Q: The target is a flavodoxin-like domain-containing protein from Bacillota, possibly just one domain of it: MNVGLIVYSYTGNTLSVAEKIGAALQQKGHTVTLERITAADPNPNNRAPVTLTNAPDPQPYDQLILAAPVNGFSLAMVMQAYLKSRPQLAGKPVSLFVTHAFPKAWLGGNQTIRQFKSSVEANGATVRQTGVINWMNRKREAEITALAEQFSSL

The starting design is a 92-residue minibinder: NEEIRRILDQHMSIVLSQFEDMLENPEENFEKFEKLLEDYKEAFEEFKEDEDDEEEDEEVREIFKDYMETMLKYMEYFRELFIILLEFEDNQ

Folding the sequences together gives this model.
């Protein structure tokens, strides 16, 4: 399959997970393209409207994986802005993951995944799988390995 | 543990900015904020019930506990600000 990984990453944590998922997909014979969402001022404390400097087109891909960090209690504003720009996700199967700074899914992990899923579905996509990587969990590498196996089993 | 404190300080800063944004439209956001506070209290109770979790460093756990207590104090402060702003609107 032709799989698109569309990733917003501020500190590189989300990107590193996406790279491992991409490698697992390639190992299983899929064609994988990783694309970055970027913004003019990516500082998560910036309260001004987000200006995207790169907004990847999902239309060419058979399946999508979208990923972003949790910022505070919600999905990163850059990913929210991307989804509000109405990317061509209609009719596409989409899997989602977030990276979360805490050791467990405390403090809105479930809320953020619901937010992410709702926004993707509002664009007409079908959400297949979701995941949360708890960055400060001592078993973080096992969580990442399990996610990569889960998401690469298309 | 310096890296953990830095990450938590950044998280606090982001969350407080989000609360300030919510106060700009208190009628729209008060119910959402109350739900967030309720969910946070539940999460904190679950955290306290895990106190015998041997997977976590005790120093790291204390850092997160202090953070969660501090955040709760800020959330109660913001709740009072919402109430004050809504009362001013009702008295107009």
């Amino acid at each position: 399959m032709n799989v698109g990984l569309i990733v917003y990453s501020y500190t590189g944590n989300t990107l590193s997970v996406a790279e491992k998922i991409g490698a697992a997909l390639q190992q299983k014979g899929h064609t994988v393209t990783l694309e970055r969402i970027t913004a003019a001022d990516p500082n998560p404390n910036n309260r001004a409207p987000v200006t995207l400097t790169n907004a990847p087109d999902p239309q060419p891909y058979d399946q999508l994986i979208l990923a972003a960090p949790v910022n505070g209690f919600s999905l990163a504003m850059v990913m929210q802005a991307y989804l509000k720009s109405r990317p061509q996700l209609a009719g596409k199967p989409v899997s989602l993951f977030v990276t979360h700074a805490f050791p467990k899914a405390w403090l809105g992990g479930n809320q953020t995944i619901r937010q992410f899923k709702s926004s993707v579905e509002a664009n007409g996509a079908t959400v297949r799988q979701t995941g949360v990587i708890n960055w400060m969990n001592r078993k973080r590498e096992a969580e990442i390995t399990a996610l990569a196996e889960q998401f690469s089993s298309l | 543990n310096e890296e953990i404190r830095r990450i938590l300080d950044q998280h606090m800063s982001i969350v407080l900015s989000q609360f300030e944004d919510m106060l700009e439209n208190p009628e729209e956001n008060f119910e959402k904020f109350e739900k967030l506070l309720e969910d946070y209290k539940e999460a904190f109770e679950e955290f306290k019930e895990d106190e015998d979790d041997e997977e976590e460093d005790e120093e790291v756990r204390e850092i997160f506990k202090d953070y969660m207590e501090t955040m709760l104090k800020y959330m109660e402060y913001f709740r009072e600000l919402f109430i004050i702003l809504l009362e001013f609107e009702d008295n107009q």

Where do they meet?

A: Mostly on the target's loops. Three binder helices cover a hydrophobic patch formed by the target's Phe73, Phe102, Trp106, Leu107 and Met136, while acidic binder residues pair with its Arg47, Lys104 and Lys139. All structures and binding outcomes here are computed, and none is measured.

Q: In the first round, E20R replaces a helix 1 glutamate that forms a salt bridge with the target's Arg47. What happens?

A: The prediction is about level. Arg20 finds no lasting contact, so the bridge seems dispensable. The start remains the working design.

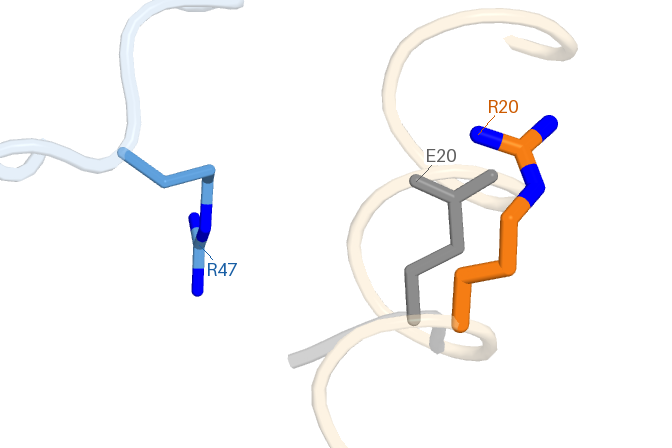
E20R near the target's Arg47, with the old side chain gray, the new one orange and target residues blue. These views use one predicted model apiece and draw its polar contacts as dashes; some don't hold up in repeat predictions, and the text doesn't count them.

Q: And I4L, where helix 1 rests on the target's Met136?

A: Predicted binding hardly moves. Leucine, similarly hydrophobic, keeps that contact, though the binder's Ile7 and Phe64 lose theirs with Met136.

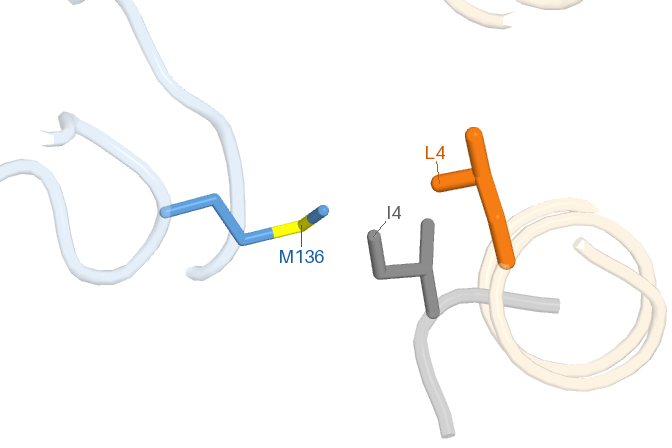
I4L with the target's Met136.

Q: Q10G removes a helix 1 side chain that grazes the target's Tyr10. Does it matter?

A: The model rates it about the same. It offers no reliable pose, so the new contacts are unknown.

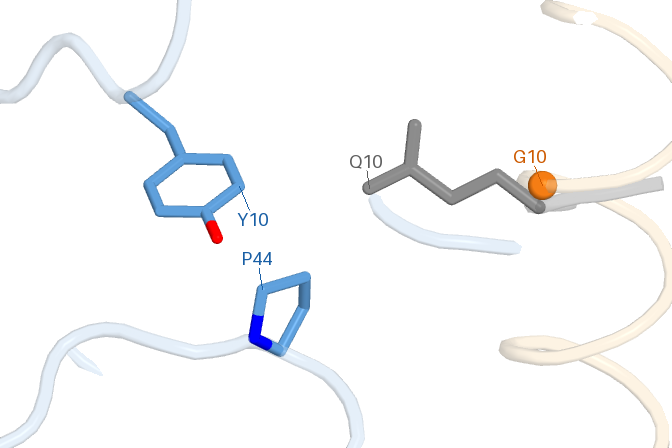
Q10G with the target's Tyr10 and Pro44.

Q: S17R and F19I come together in helix 1. The serine brushes the target's Asn45 and Arg47, and the phenylalanine lies against its Phe73.

A: The pair is expected neither to help nor to hurt. The pose is too uncertain to interpret.

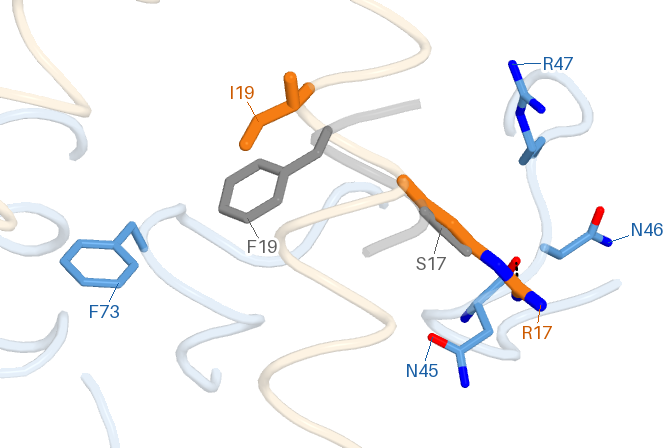
S17R and F19I with the target's Asn45, Asn46, Arg47 and Phe73.

Q: What about I4S with M68F? Ile4 touches the target's Met136, and Met68, in helix 3, its Leu107.

A: They come out even in the prediction. Ser4 only skims Met136, while the larger Phe68 reaches both Trp106 and Leu107. A loss may offset a gain.

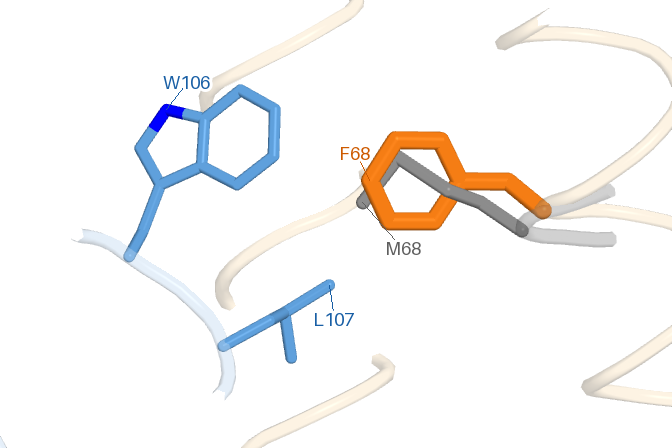
M68F with the target's Trp106 and Leu107.

Q: I7V trims another helix 1 residue lying on the target's Met136. The result?

A: Expected binding is essentially unchanged, with no trustworthy pose to say why.

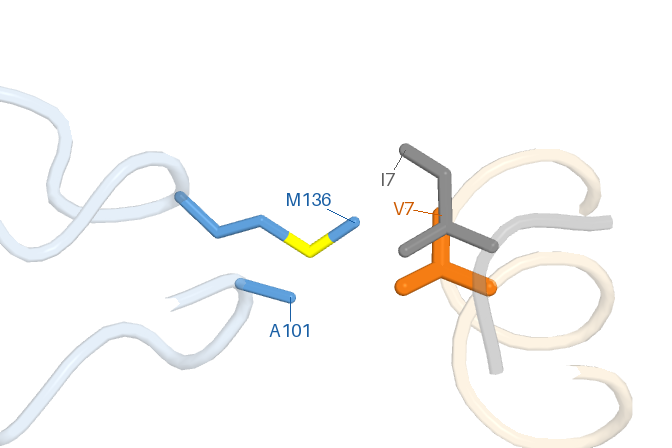
I7V with the target's Ala101 and Met136.

Q: D53N neutralizes a loop aspartate paired with the target's Lys104. How does it fare?

A: About equally, by the model. The pose is uncertain, but this charge appears optional.

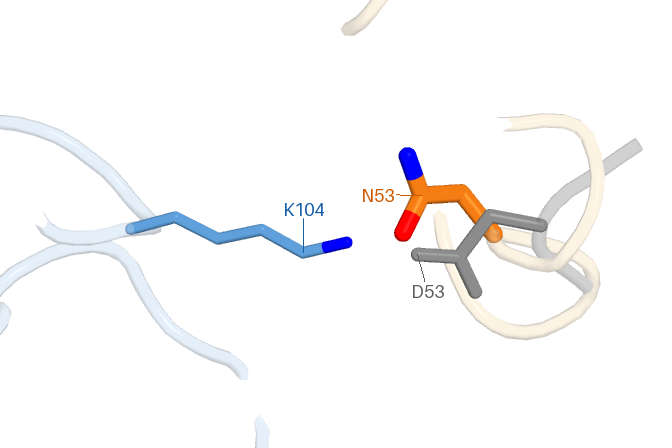
D53N, laid onto the earlier design's pose, with the target's Lys104.

Q: Next are D21E and E54K. Asp21, in helix 1, packs and pairs with the target's Arg47, while the loop's Glu54 just reaches its Arg138.

A: The prediction stays level. Glu21 keeps the charge and both interactions, and Lys54 remains marginal, probably too peripheral for its reversed charge to count.

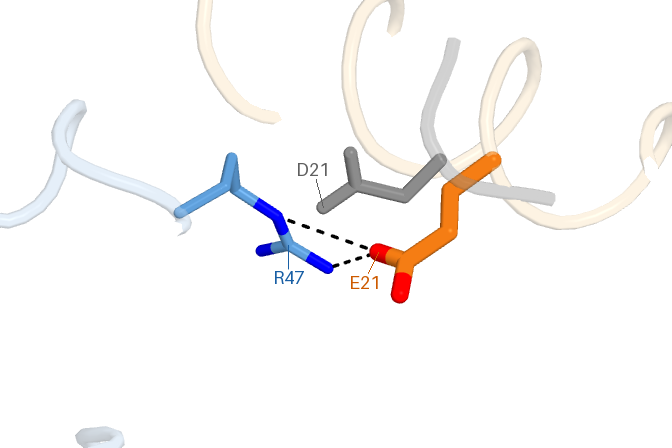
D21E with the target's Arg47.

Q: E56D shortens a loop residue in faint contact with the target's Lys104 and Arg138. Any effect?

A: No real change is predicted, and the model cannot place this variant reliably.

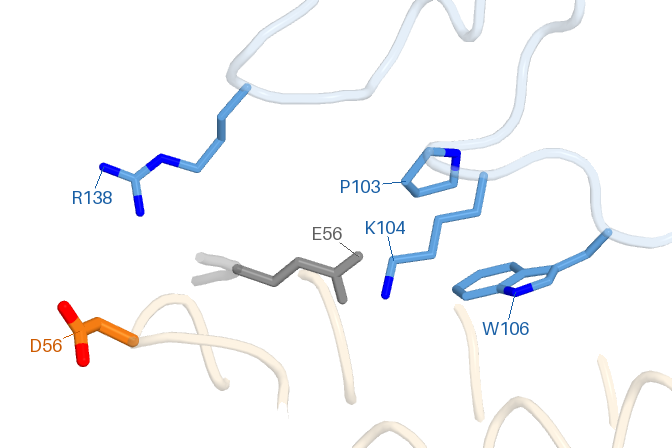
E56D, laid onto the earlier design's pose, with the target's Pro103, Lys104, Trp106 and Arg138.

Q: And E55P? This loop glutamate packs and pairs with the target's Lys139, and its backbone hydrogen-bonds to Arg138.

A: It comes out neither ahead nor behind in the prediction. Proline holds no steady contact, suggesting that this loop contributes little here.

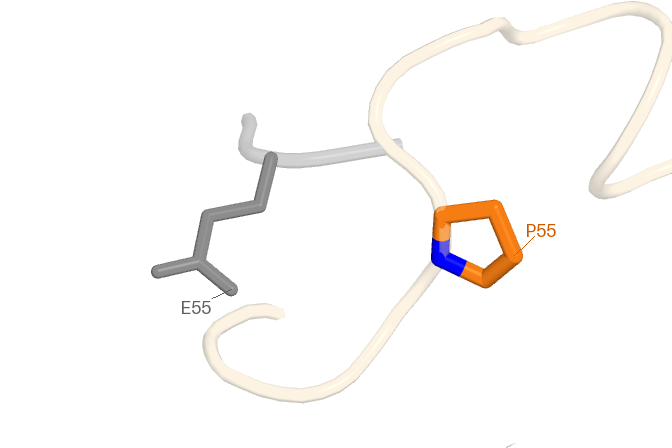
E55P, with the old binder laid onto the new pose and no target residue close enough to draw.

Q: Q10N comes with Y40F. Gln10 grazes the target's Tyr10, and Tyr40, in helix 2, sits on its Phe73 and Leu107.

A: The model again sees a tie, so the start is still the working design. Asn10 hydrogen-bonds to the target's Asn45, and Phe40 keeps both contacts, so the ring probably matters more than the hydroxyl.

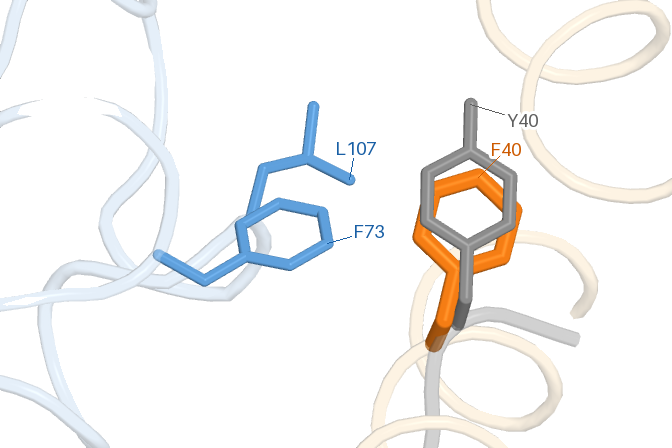
Y40F with the target's Phe73 and Leu107.

Q: A43D puts an acid in helix 2, where alanine scarcely reaches the target's Leu107. What follows?

A: This is expected to be a much stronger binder, and it becomes the working design. Asp43 lies against the target's Trp106 and hydrogen-bonds to its Asn110 and Gln111. The carboxylate likely satisfies amides that alanine cannot engage. Helix 1 adjusts too: the binder's His11 gains packing and a hydrogen bond to the backbone of Leu107, and Ile7 meets Phe102, though contacts with the target's Pro44 and Asn45 disappear.

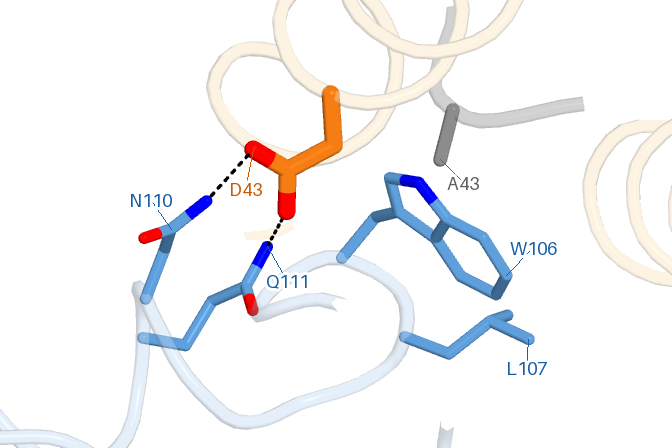
A43D with the target's Trp106, Leu107, Asn110 and Gln111.

Q: L8F enlarges a helix 1 residue resting on the target's Phe102. How does it compare?

A: It is far less likely to bind, by the model, and is dropped. Phe8 still touches Phe102, but Ile7 no longer does, and Asp43 loses its bond to Asn110. The ring may wedge the surfaces apart.

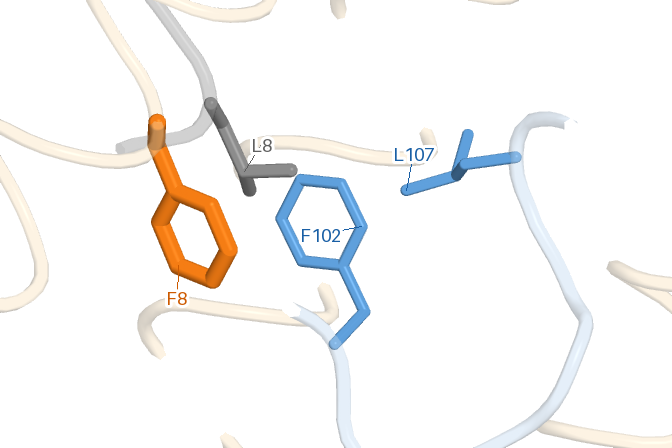
L8F with the target's Phe102 and Leu107.

Q: What of H11A with L36F? His11 touches the target's Gly72, Phe73, Phe102 and Leu107, bonding to that leucine's backbone. Leu36, in helix 2, contacts its Phe73 and Gln111.

A: The pair falls far behind in the prediction and is discarded. No dependable pose emerges. Alanine could leave a cavity and phenylalanine could crowd the site, but neither substitution is tested alone.

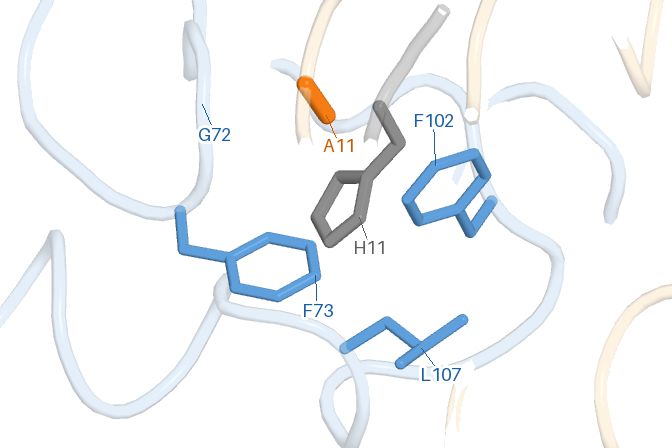
H11A with the target's Gly72, Phe73, Phe102 and Leu107.

Q: Now I7A and F64Y. Ile7 lies on the target's Phe102 and Met136, and Phe64, in helix 3, on its Phe102, Pro103, Trp106 and Leu107.

A: Together they are expected to help, and both join Asp43 in the working design. Ala7 keeps only Phe102, while Tyr64 keeps all but Leu107. The binder's Glu3 now touches Met136, and its Glu55 packs and pairs with Arg138. The binder may settle more comfortably, but neither substitution can take the credit alone.

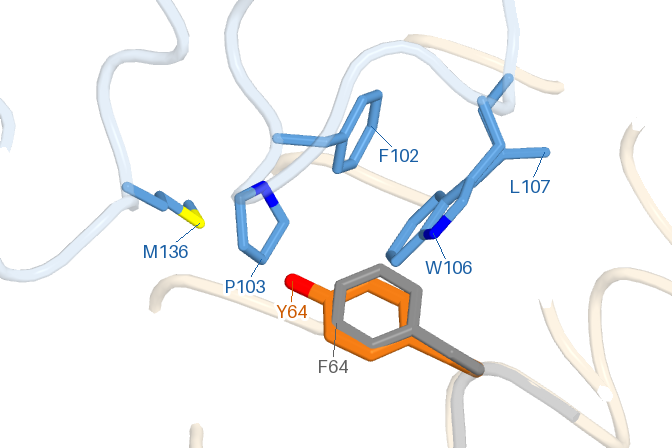
F64Y with the target's Phe102, Pro103, Trp106, Leu107 and Met136.

Q: F47I changes a helix 2 residue that leans on the target's Trp106. What does the model say?

A: It is expected to be a weaker binder and is not kept. Ile47 still touches Trp106, but a flat ring probably covers tryptophan better. Glu55 also lets go of the target's Arg138.

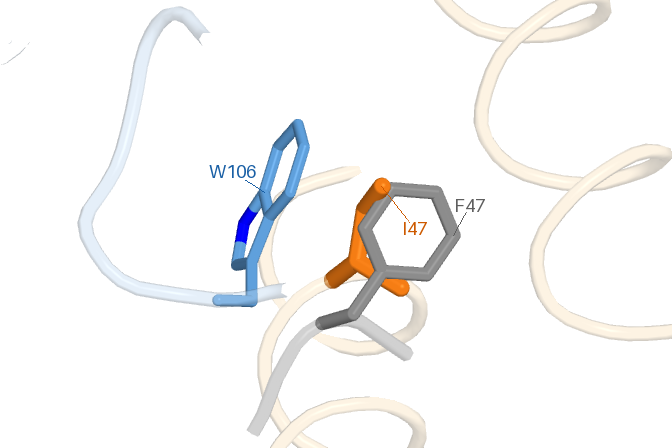
F47I with the target's Trp106.

Q: And I83K, at a helix 3 position with no lasting target contact?

A: The prediction is about even, and the working design stands. Lys83 also stays clear of the target. Glu55 again releases Arg138, so that loss alone probably does not explain the F47I result.

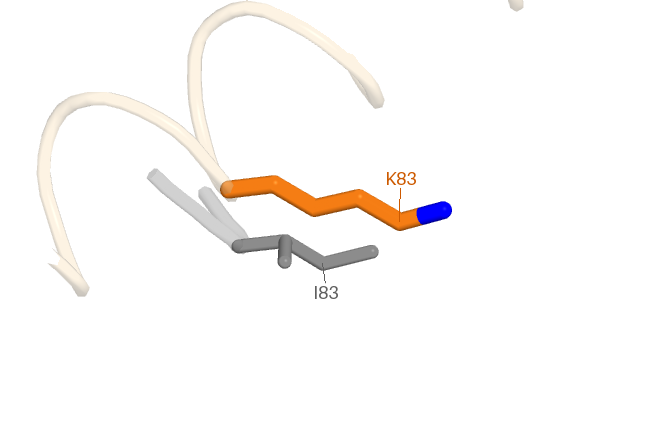
I83K, with no target residue close enough to draw.

Q: V15I adds a carbon where helix 1 meets the target's Gly72 and Phe73. The outcome?

A: It is expected to hurt badly and is set aside. Ile15 keeps both contacts, but the binder's Gln18 loses its hydrogen bond to the backbone of Phe73, and Ala7 leaves Phe102. Despite new contacts elsewhere, even this little bulk seems to displace the helix.

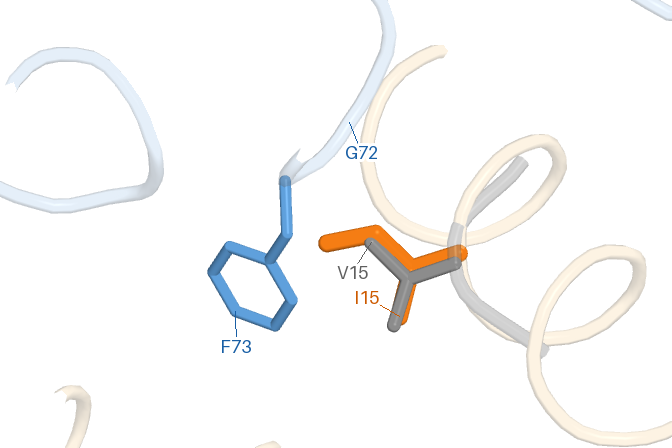
V15I with the target's Gly72 and Phe73.

Q: Which design is best overall?

A: The one carrying I7A, A43D and F64Y, which comes out far ahead of the start in the prediction, with a confidently modelled interface: NEEIRRALDQHMSIVLSQFEDMLENPEENFEKFEKLLEDYKEDFEEFKEDEDDEEEDEEVREIYKDYMETMLKYMEYFRELFIILLEFEDNQ

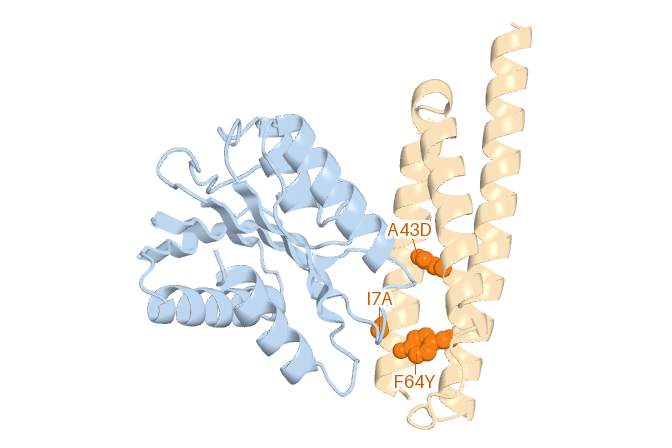
The final complex, with the target pale blue, the binder pale orange and side chains that differ from the start as orange spheres.

Q: So what does this target want from a binder?

A: The predictions favor a close hydrophobic fit over the target's Phe73, Phe102, Trp106 and Leu107, edged with hydrogen bonds. On the binder, the clearest gain comes from aspartate at 43, facing the target's Asn110 and Gln111. Position 47 prefers an aromatic ring against Trp106, and Ala7 and Tyr64 are favored as a pair. The binder's His11 and Leu36 are best retained together, and its Gln18 and Tyr40, though less directly tested, supply backbone hydrogen bonds and ring packing around Phe73.

The main thing to avoid is extra bulk at the binder's Leu8 and Val15. Its peripheral charges at 20 and 53 to 55 appear more forgiving, at least in the starting design.